Q: The target is the histidine phosphotransferase ChpT C-terminal domain-containing protein from Rhodosalinus.

Target sequence: MLDCTCPTPQSGRSGWRTSMPGSRSALRSFMSVVPDTVAPEPSAELAALIGARICHDLVSPVGAIANGLELLSLEGGAASGPELQLVAESCASAQSRLAFFRVAFGARAGAEALSASEAARLAQGYLGDTQLDLDWTVTAAVARAEAQLAFLGVMCAEATLPRGGALRVAREDGRWRLTAEGPRILADTAGWELLQGAKAPEPGDVPPAQVEFVLLALLATQSGRSPEAALESESLRLTI

Starting minibinder: GIEKTFVWEVSNDRDKRMFLRFFRIFAKKFGLNVSLTLEELERKIAAAPGNILVLPYKTKEGRFTNIVKETPR

In silico complex, binder last:
């Protein structure tokens, strides 16, 4: 029995929406189960995409630590502030990314809320080596499931602003409001088609580098939400 | 001398900036009068497909710095 028979939020049974530019993809994903073998479950495919994204995001800081340590050890290891600084900052970067991912990709069953300052610190840590300036405006404690949605939105915003800018995160009327401005908005992507409701979210509808988009769409739908997005030449608004 | 190789996997601008930082530290440590801009790095990456940069050098001399892009397999 396939887990993909679980209800999907909008139109899993129909597979079709009135705004469905991705109908071929969704139908092909659903029907791409090879008749000769058991196809991967949708949840297993999503887990593989999440794993690939986490591993990929850690390769750089871990490599920088290893290379910095090797460089520090050369020629008798004479004291070297820049090598040690590179190692220390790369270690902090890896720790910050892991801490953020434990919320963004973590289990929703946790009961303990994050303080507003801890949520801001985690989001800032994820963005710390990017060109995005974060303004986290929320002052109340954030339930773990809500923080997960916000953090996935932060990842979507970061992916959308490859040349940086400013990102503001607010909470209005029980919903997340992410607004960003920057010199370039990368909006014509499969992930944004998913979030704008063009098709039912399936793990196979995005490349692995866009897993945050499909996960956000799935979790928002499971929570009874319809994320709203407005993307313009130099601005982004995402409401979750 | 000992020949060493530093391996960097680069897939995005974040990775490229980290490599450039390492390259500058390396060059300064060995007194090499070389520099590398992001644009130059991107041209070297574009010259061959792949996402792995290799920085070979000879530790005894410290003078050879080549950026070799491995092709995907």
């Amino acid at each position: 029995m396939l887990d993909c028979t679980c209800p999907t939020p909008q139109s899993g049974r129909s597979g079709w929406r009135t705004s469905m530019p991705g109908s071929r993809s969704a139908l092909r994903s659903f029907m791409s189960v090879v008749p000769d073998t058991v196809a991967p479950e949708p949840s297993a495919e999503l887990a593989a995409l999440i794993g690939a994204r986490i591993c990929h995001d850690l390769v750089s800081p871990v490599g920088a630590i290893a290379n910095g340590l090797e460089l520090l050890s050369l020629e008798g290891g004479a004291a070297s502030g820049p090598e040690l600084q590179l190692v220390a900052e790369s270690c902090a970067s890896a720790q910050s990314r892991l801490a953020f991912f434990r919320v963004a990709f973590g289990a929703r069953a946790g009961a303990e809320a994050l303080s507003a300052s801890e949520a801001a610190r985690l989001a800032q840590g994820y963005l710390g080596d990017t060109q995005l300036d974060l303004d986290w405006t929320v002052t109340a404690a954030v339930a773990r499931a809500e923080a997960q949605l916000a953090f996935l939105g932060v990842m979507c915003a970061e992916a959308t602003l490859p040349r940086g800018g400013a990102l503001r995160v607010a909470r209005e009327d029980g919903r997340w409001r992410l607004t960003a401005e920057g010199p370039r908005i990368l909006a014509d992507t499969a992930g944004w088609e998913l979030l704008q409701g063009a098709k039912a979210p399936e793990p196979g509808d995005v490349p692995p580098a866009q897993v945050e988009f499909v996960l956000l769409a799935l979790l928002a739908t499971q929570s009874g939400r319809s994320p709203e997005a407005a993307l313009e030449s130099e601005s982004l608004r995402l409401t979750i | 001398g000992i020949e060493k190789t530093f391996v960097w996997e680069v897939s995005n601008d974040r990775d490229k900036r980290m490599f450039l930082r390492f390259f500058r530290i390396f060059a300064k440590k060995f007194g090499l009068n070389v520099s590398l801009t992001l644009e130059e790095l991107e041209r070297k990456i574009a010259a061959a497909p792949g996402n792995i940069l290799v920085l070979p050098y000879k530790t005894k001399e410290g003078r050879f710095t080549n950026i070799v892009k491995e092709t995907p397999r």

A: Every structure and binding outcome here is computed, and nothing has been measured.

Q: What does R14H do, in the binder's first helix?

A: Predicted affinity is about the same. The arginine forms salt bridges with target D57, D129 and E158, but also sits near the positive charge of target R97. Histidine only rests against D129. Losing the attractions may be offset by relieving that repulsion. The starting design remains the running best.

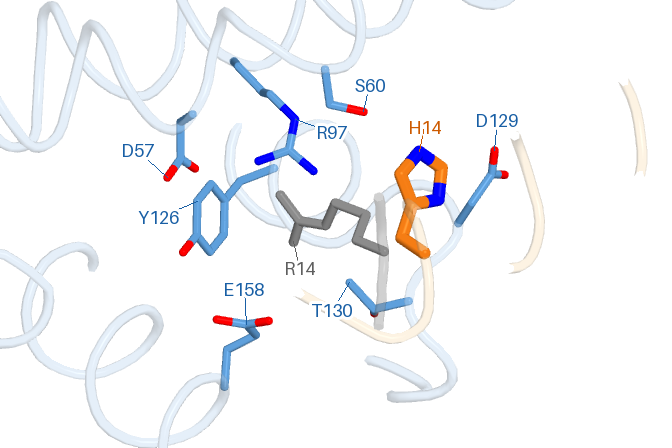
Binder edit R14H near target D57, R97, D129 and E158, with the old side chain gray, the new one orange and target residues blue. Dashes in these pictures mark polar contacts in a single prediction; only those that persist from model to model count as bonds in the text.

Q: And W8F, on the first strand?

A: Predicted binding hardly changes. Tryptophan lies against target A64 and N67, while the smaller phenylalanine reaches only N67, and the binder shifts its position. Either ring seems acceptable here, and W8 stays.

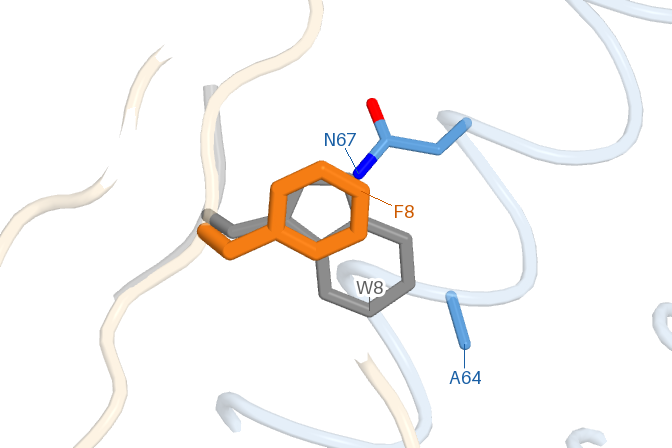
Binder edit W8F beside target A64 and N67.

Q: What about F23H, in the first helix?

A: It leaves predicted affinity essentially level. Neither side chain makes lasting contact with the target. Binder R17 picks up a hydrogen bond to target Q131, to no evident benefit, and the edit is not kept.

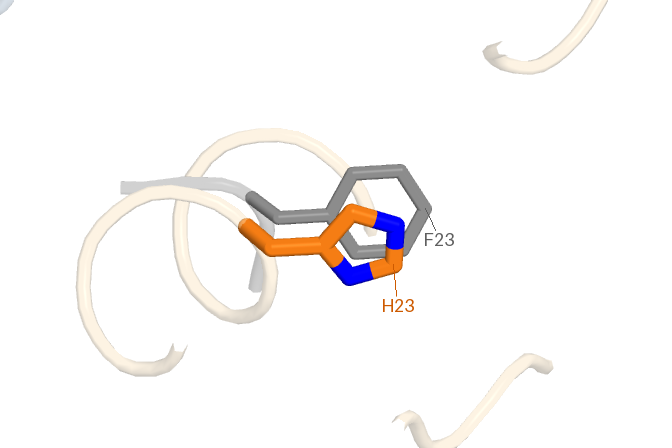
Binder edit F23H, with no target residue near enough to draw.

Q: How does M18Y fare, in the same helix?

A: Predicted affinity increases. Methionine packs only against target A64, whereas tyrosine spreads over S60, P61, A64 and D129 and hydrogen bonds to S93 and D129. A flat ring with a hydroxyl tip plausibly suits this patch of small and polar side chains. Nearby, binder R14 gains a hydrogen bond to the backbone of target D57 and loses its salt bridge to E158. This variant becomes the running best.

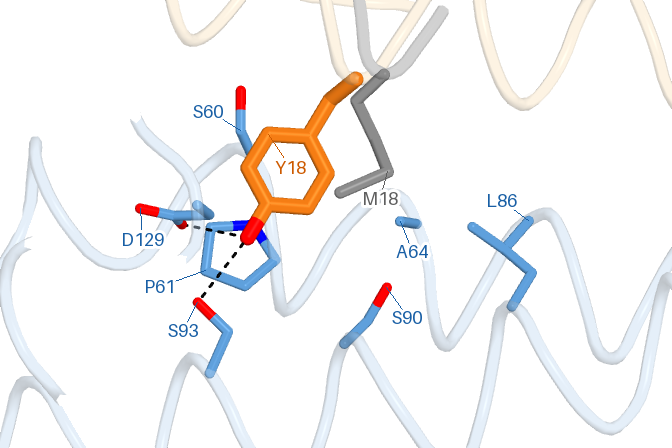
Binder edit M18Y among target S60, P61, A64, S93 and D129.

Q: What happens with Y18M together with R63N, on the third strand?

A: Predicted binding is weaker. The restored methionine only grazes target S60, A64 and S90, the tyrosine's hydrogen bonds are gone, and the binder moves. Position 63 has no stable target contact in either form. Given the earlier single edit, losing tyrosine is the likely cause, and the running best stands.

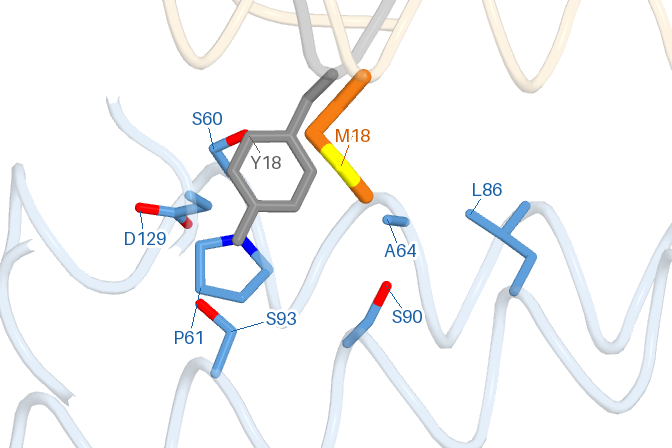
Binder edit Y18M near target S60, A64, S90 and D129.

Q: And R14Q with Y57F, on the second strand?

A: The pair decreases predicted affinity. Glutamine hydrogen bonds to target R97 and D129, but gives up arginine's salt bridge to D129 and its bond to the D57 backbone. Phenylalanine still lies on target L74, but lacks the hydroxyl that bonded to E75. Either loss could matter, and neither edit is kept.

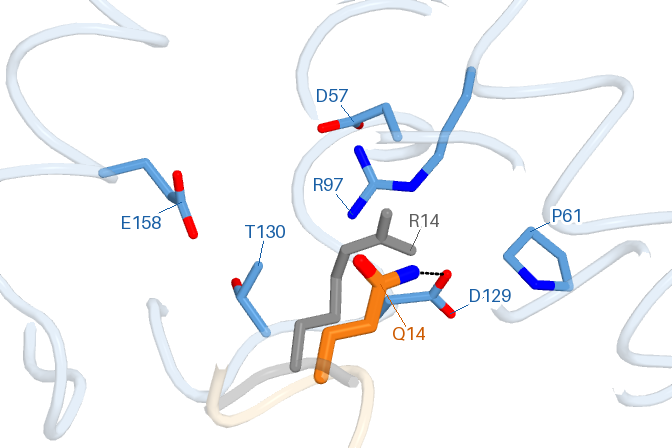
Binder edit R14Q near target D57, R97 and D129.

Q: What of R14Y with L38Y, in the second helix?

A: Predicted binding is much weaker. In the running best, binder R14 engages target D57, R97 and D129, and binder L38 leans on target R163. The variant cannot be placed on the target with confidence, so its contacts cannot show which tyrosine is responsible. Both edits are dropped.

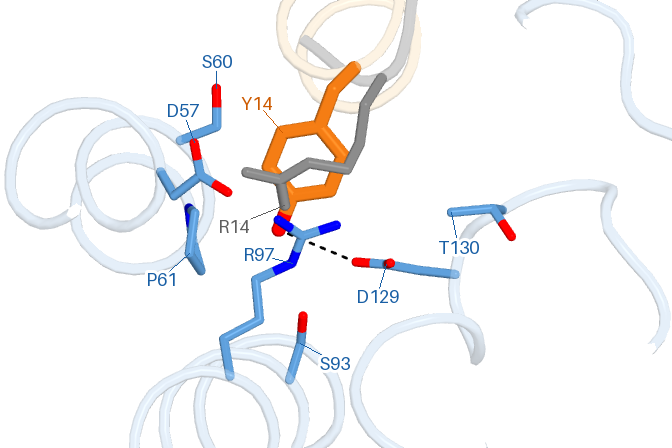
Binder edit R14Y with target D57, R97 and D129.

Q: What does F30T do, in the first helix?

A: There is little change in predicted affinity. Phenylalanine touches target L71 and E75, while threonine has no persistent contact. Binder K29 gains a hydrogen bond to the backbone of target L71, which may compensate. The ring appears dispensable here, but the running best keeps it.

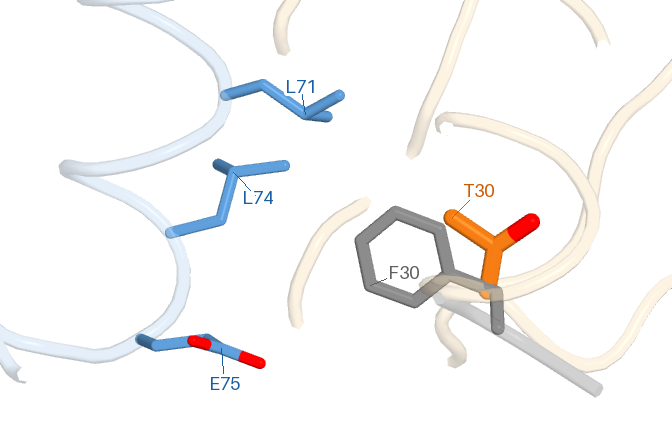
Binder edit F30T beside target L71, L74 and E75.

Q: And T71I, in a loop near the binder's C-terminus?

A: Predicted binding is stronger. Neither threonine nor isoleucine holds a contact with the target, so any effect is presumably indirect. Binder I2 and F64 now pack against target L74 as binder Y57 leaves it, and binder K29 bonds to the backbone of target L71. The contacts do not reveal how the edit brings this about. The variant is the new running best.

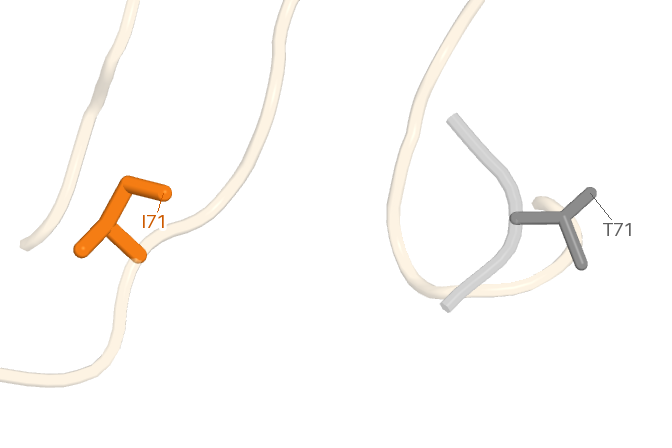
Binder edit T71I, with the old binder overlaid on the new pose and no target residue near enough to draw.

Q: How about E3R, on the first strand?

A: Predicted affinity decreases sharply. Neither side chain engages the target steadily. Binder I2 and F64 come off target L74, although binder F30 moves onto it and binder E9 meets target V59. The charge reversal might disturb the strand, but the contacts do not explain so large a drop. E3 stays.

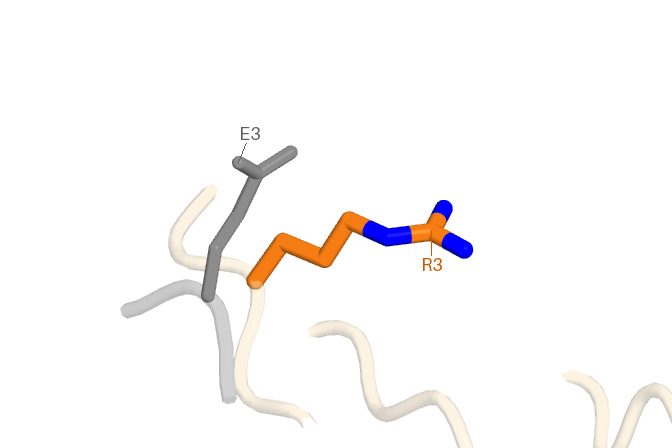
Binder edit E3R, with no target residue near enough to draw.

Q: What comes of Y18W and I25G, both in the first helix?

A: They make predicted binding far weaker. No reliable binding position emerges, so new contacts cannot be read. Tryptophan is bulkier than tyrosine and lacks the hydroxyl that bonds to target D129. Glycine removes the side chain covering target P82, E83 and L86, and tends to destabilize helices. Either could be to blame, and both are discarded.

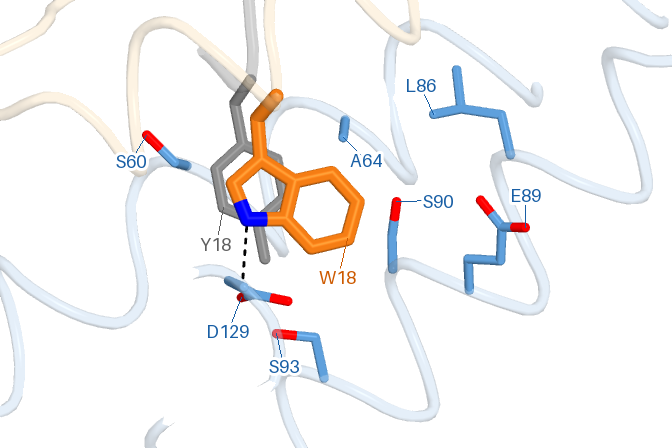
Binder edit Y18W with target S60, A64, S93 and D129.

Q: And Y18L on its own?

A: Predicted affinity decreases. Leucine keeps the packing on target S60 and A64, but loses P61 and D129, including the hydrogen bond. Binder K4 and W8 also lose packing on target E70 and G63, respectively. As with methionine, a hydrophobic side chain alone seems insufficient, so Y18 remains.

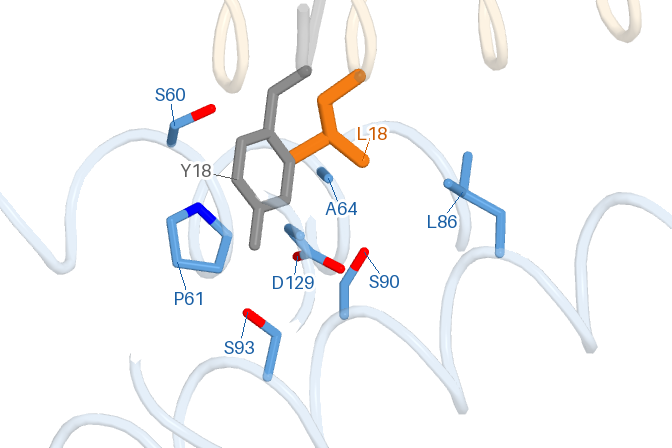
Binder edit Y18L near target S60, P61, A64 and D129.

Q: What about F30W with N66Q, on the third strand?

A: Together they increase predicted affinity. Phenylalanine here touches only target L71, while tryptophan extends to L74, G76 and G77. Binder K29 trades its contacts with target E75 and the L71 backbone for hydrogen bonds to the backbones of G76 and A78. Position 66 has no lasting target contact either way. A broad ring could lie well against this glycine-rich loop, though neither edit is tested alone. Both enter the running best.

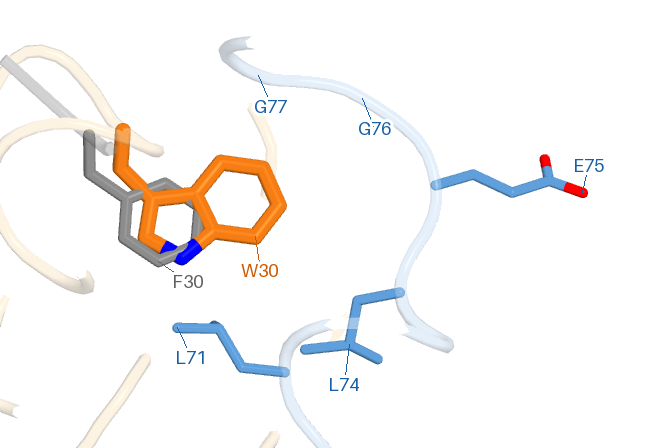
Binder edit F30W beside target L71, L74, G76 and G77.

Q: How do R17H, in the first helix, and R73E, at the C-terminus, fare?

A: Predicted binding is far weaker. The arginines rest on target Q131 and A209, respectively, and their replacements merely brush those residues, with the glutamate also skimming target H56. Binder I2, F6 and K29 lose contacts with target L74, L71 and G76, respectively. Shorter reach or lost positive charge may contribute, but the edits cannot be separated. Both arginines stay.

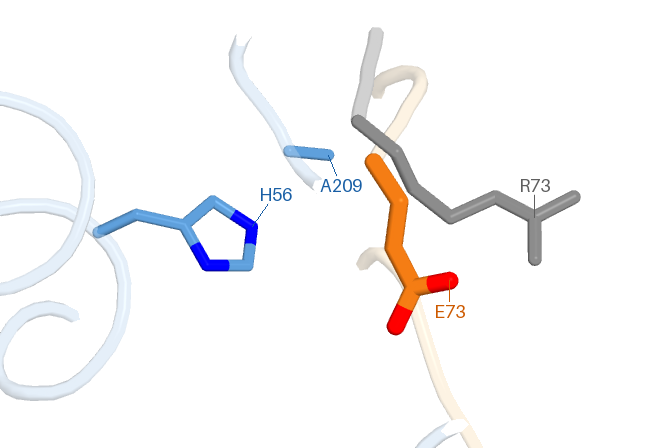
Binder edit R73E near target H56 and A209.

Q: And I2V, on the first strand, with Y18R?

A: A large decrease in predicted affinity follows. Valine scarcely reaches target L74, on which isoleucine packs. The new arginine packs on target P61 and A64, hydrogen bonds to S60 and S93, and forms a salt bridge with D129. However, binder R14 loses its hold on the target's D57 backbone and R97. Neighboring arginines may compete here, though valine could share the blame. Neither edit is carried forward.

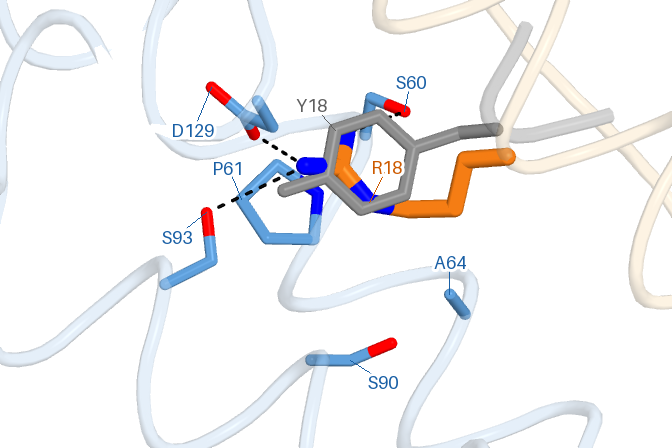
Binder edit Y18R among target S60, P61, A64, S93 and D129.

Q: What does D13Y do, in the first helix?

A: It weakens predicted binding. Aspartate forms a salt bridge with target R163, whereas tyrosine lies against T130 and hydrogen bonds to E158. Binder R14 rearranges too, leaving the target's D57 backbone for E158 and the Y126 backbone. The new contacts apparently do not repay those lost, so D13 is retained.

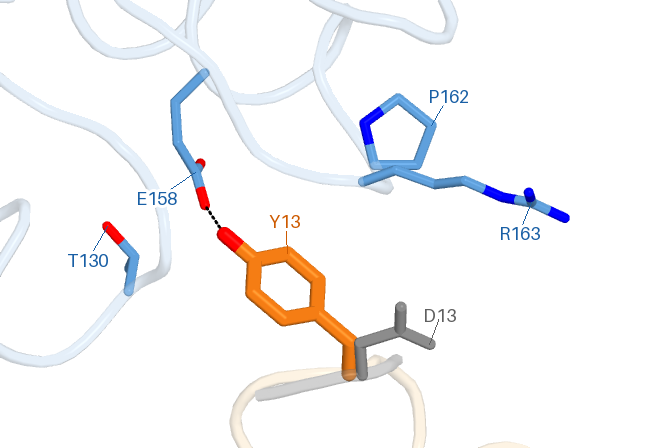
Binder edit D13Y near target T130, E158 and R163.

Q: And R14W?

A: Predicted affinity decreases steeply. Tryptophan keeps only the packing on target D129, without arginine's salt bridge or backbone hydrogen bond. The binder shifts, with its S11 losing a hydrogen bond to target H56 and its D13 the salt bridge to target R163. Since histidine is tolerated in the starting design, bulk may matter more than lost charge. R14 stays.

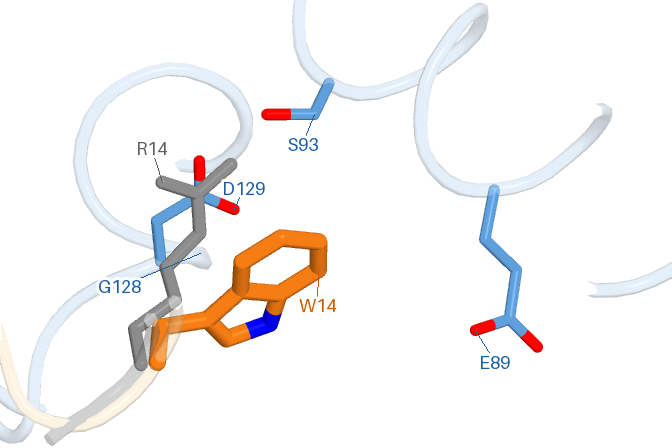
Binder edit R14W with target E89, S93, G128 and D129, the old binder overlaid on the new pose.

Q: Which design is best overall?

A: The one carrying M18Y, F30W, N66Q and T71I. Its predicted binding is much stronger than the starting design's, and its interface is modelled with confidence.

Final sequence: GIEKTFVWEVSNDRDKRYFLRFFRIFAKKWGLNVSLTLEELERKIAAAPGNILVLPYKTKEGRFTQIVKEIPR

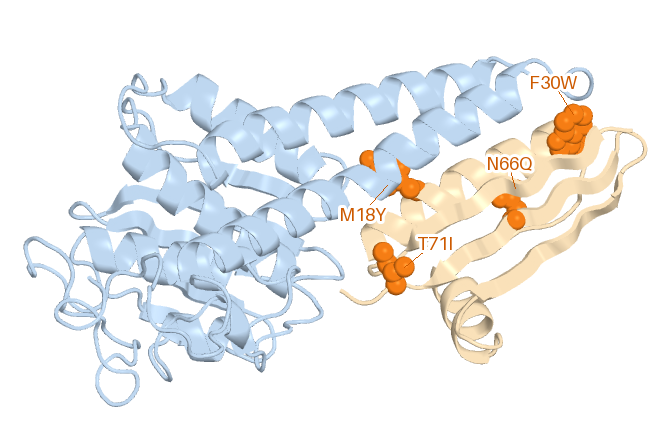
The whole final complex, with the target pale blue, the binder pale orange and side chains that differ from the start as orange spheres.

Q: What does this target want from a binder?

A: The predictions favor tyrosine at binder position 18, covering target S60, P61 and A64 and bonding to D129. They also favor hydrophobic cover from target N67 to L86, supplied by binder I2, F6, W8, F22, I25, F26 and W30, although most of these are not tested individually. Position 8 accepts phenylalanine too, and tryptophan at 30 is favored in company with Q66.

Around that core, the modelled interface pairs opposite charges: binder D13 with target R163, R14 with D129, R21 with E89, K29 with E83 and K4 with E70. Away from the target, the predictions favor isoleucine at binder position 71 and glutamate over arginine at 3.

They disfavor methionine or leucine at 18, tyrosine at 13 and tryptophan at 14. Tryptophan or arginine at 18, glutamine or tyrosine at 14, glycine at 25 and replacing R17 or R73 also warrant caution, though that evidence comes only from paired edits.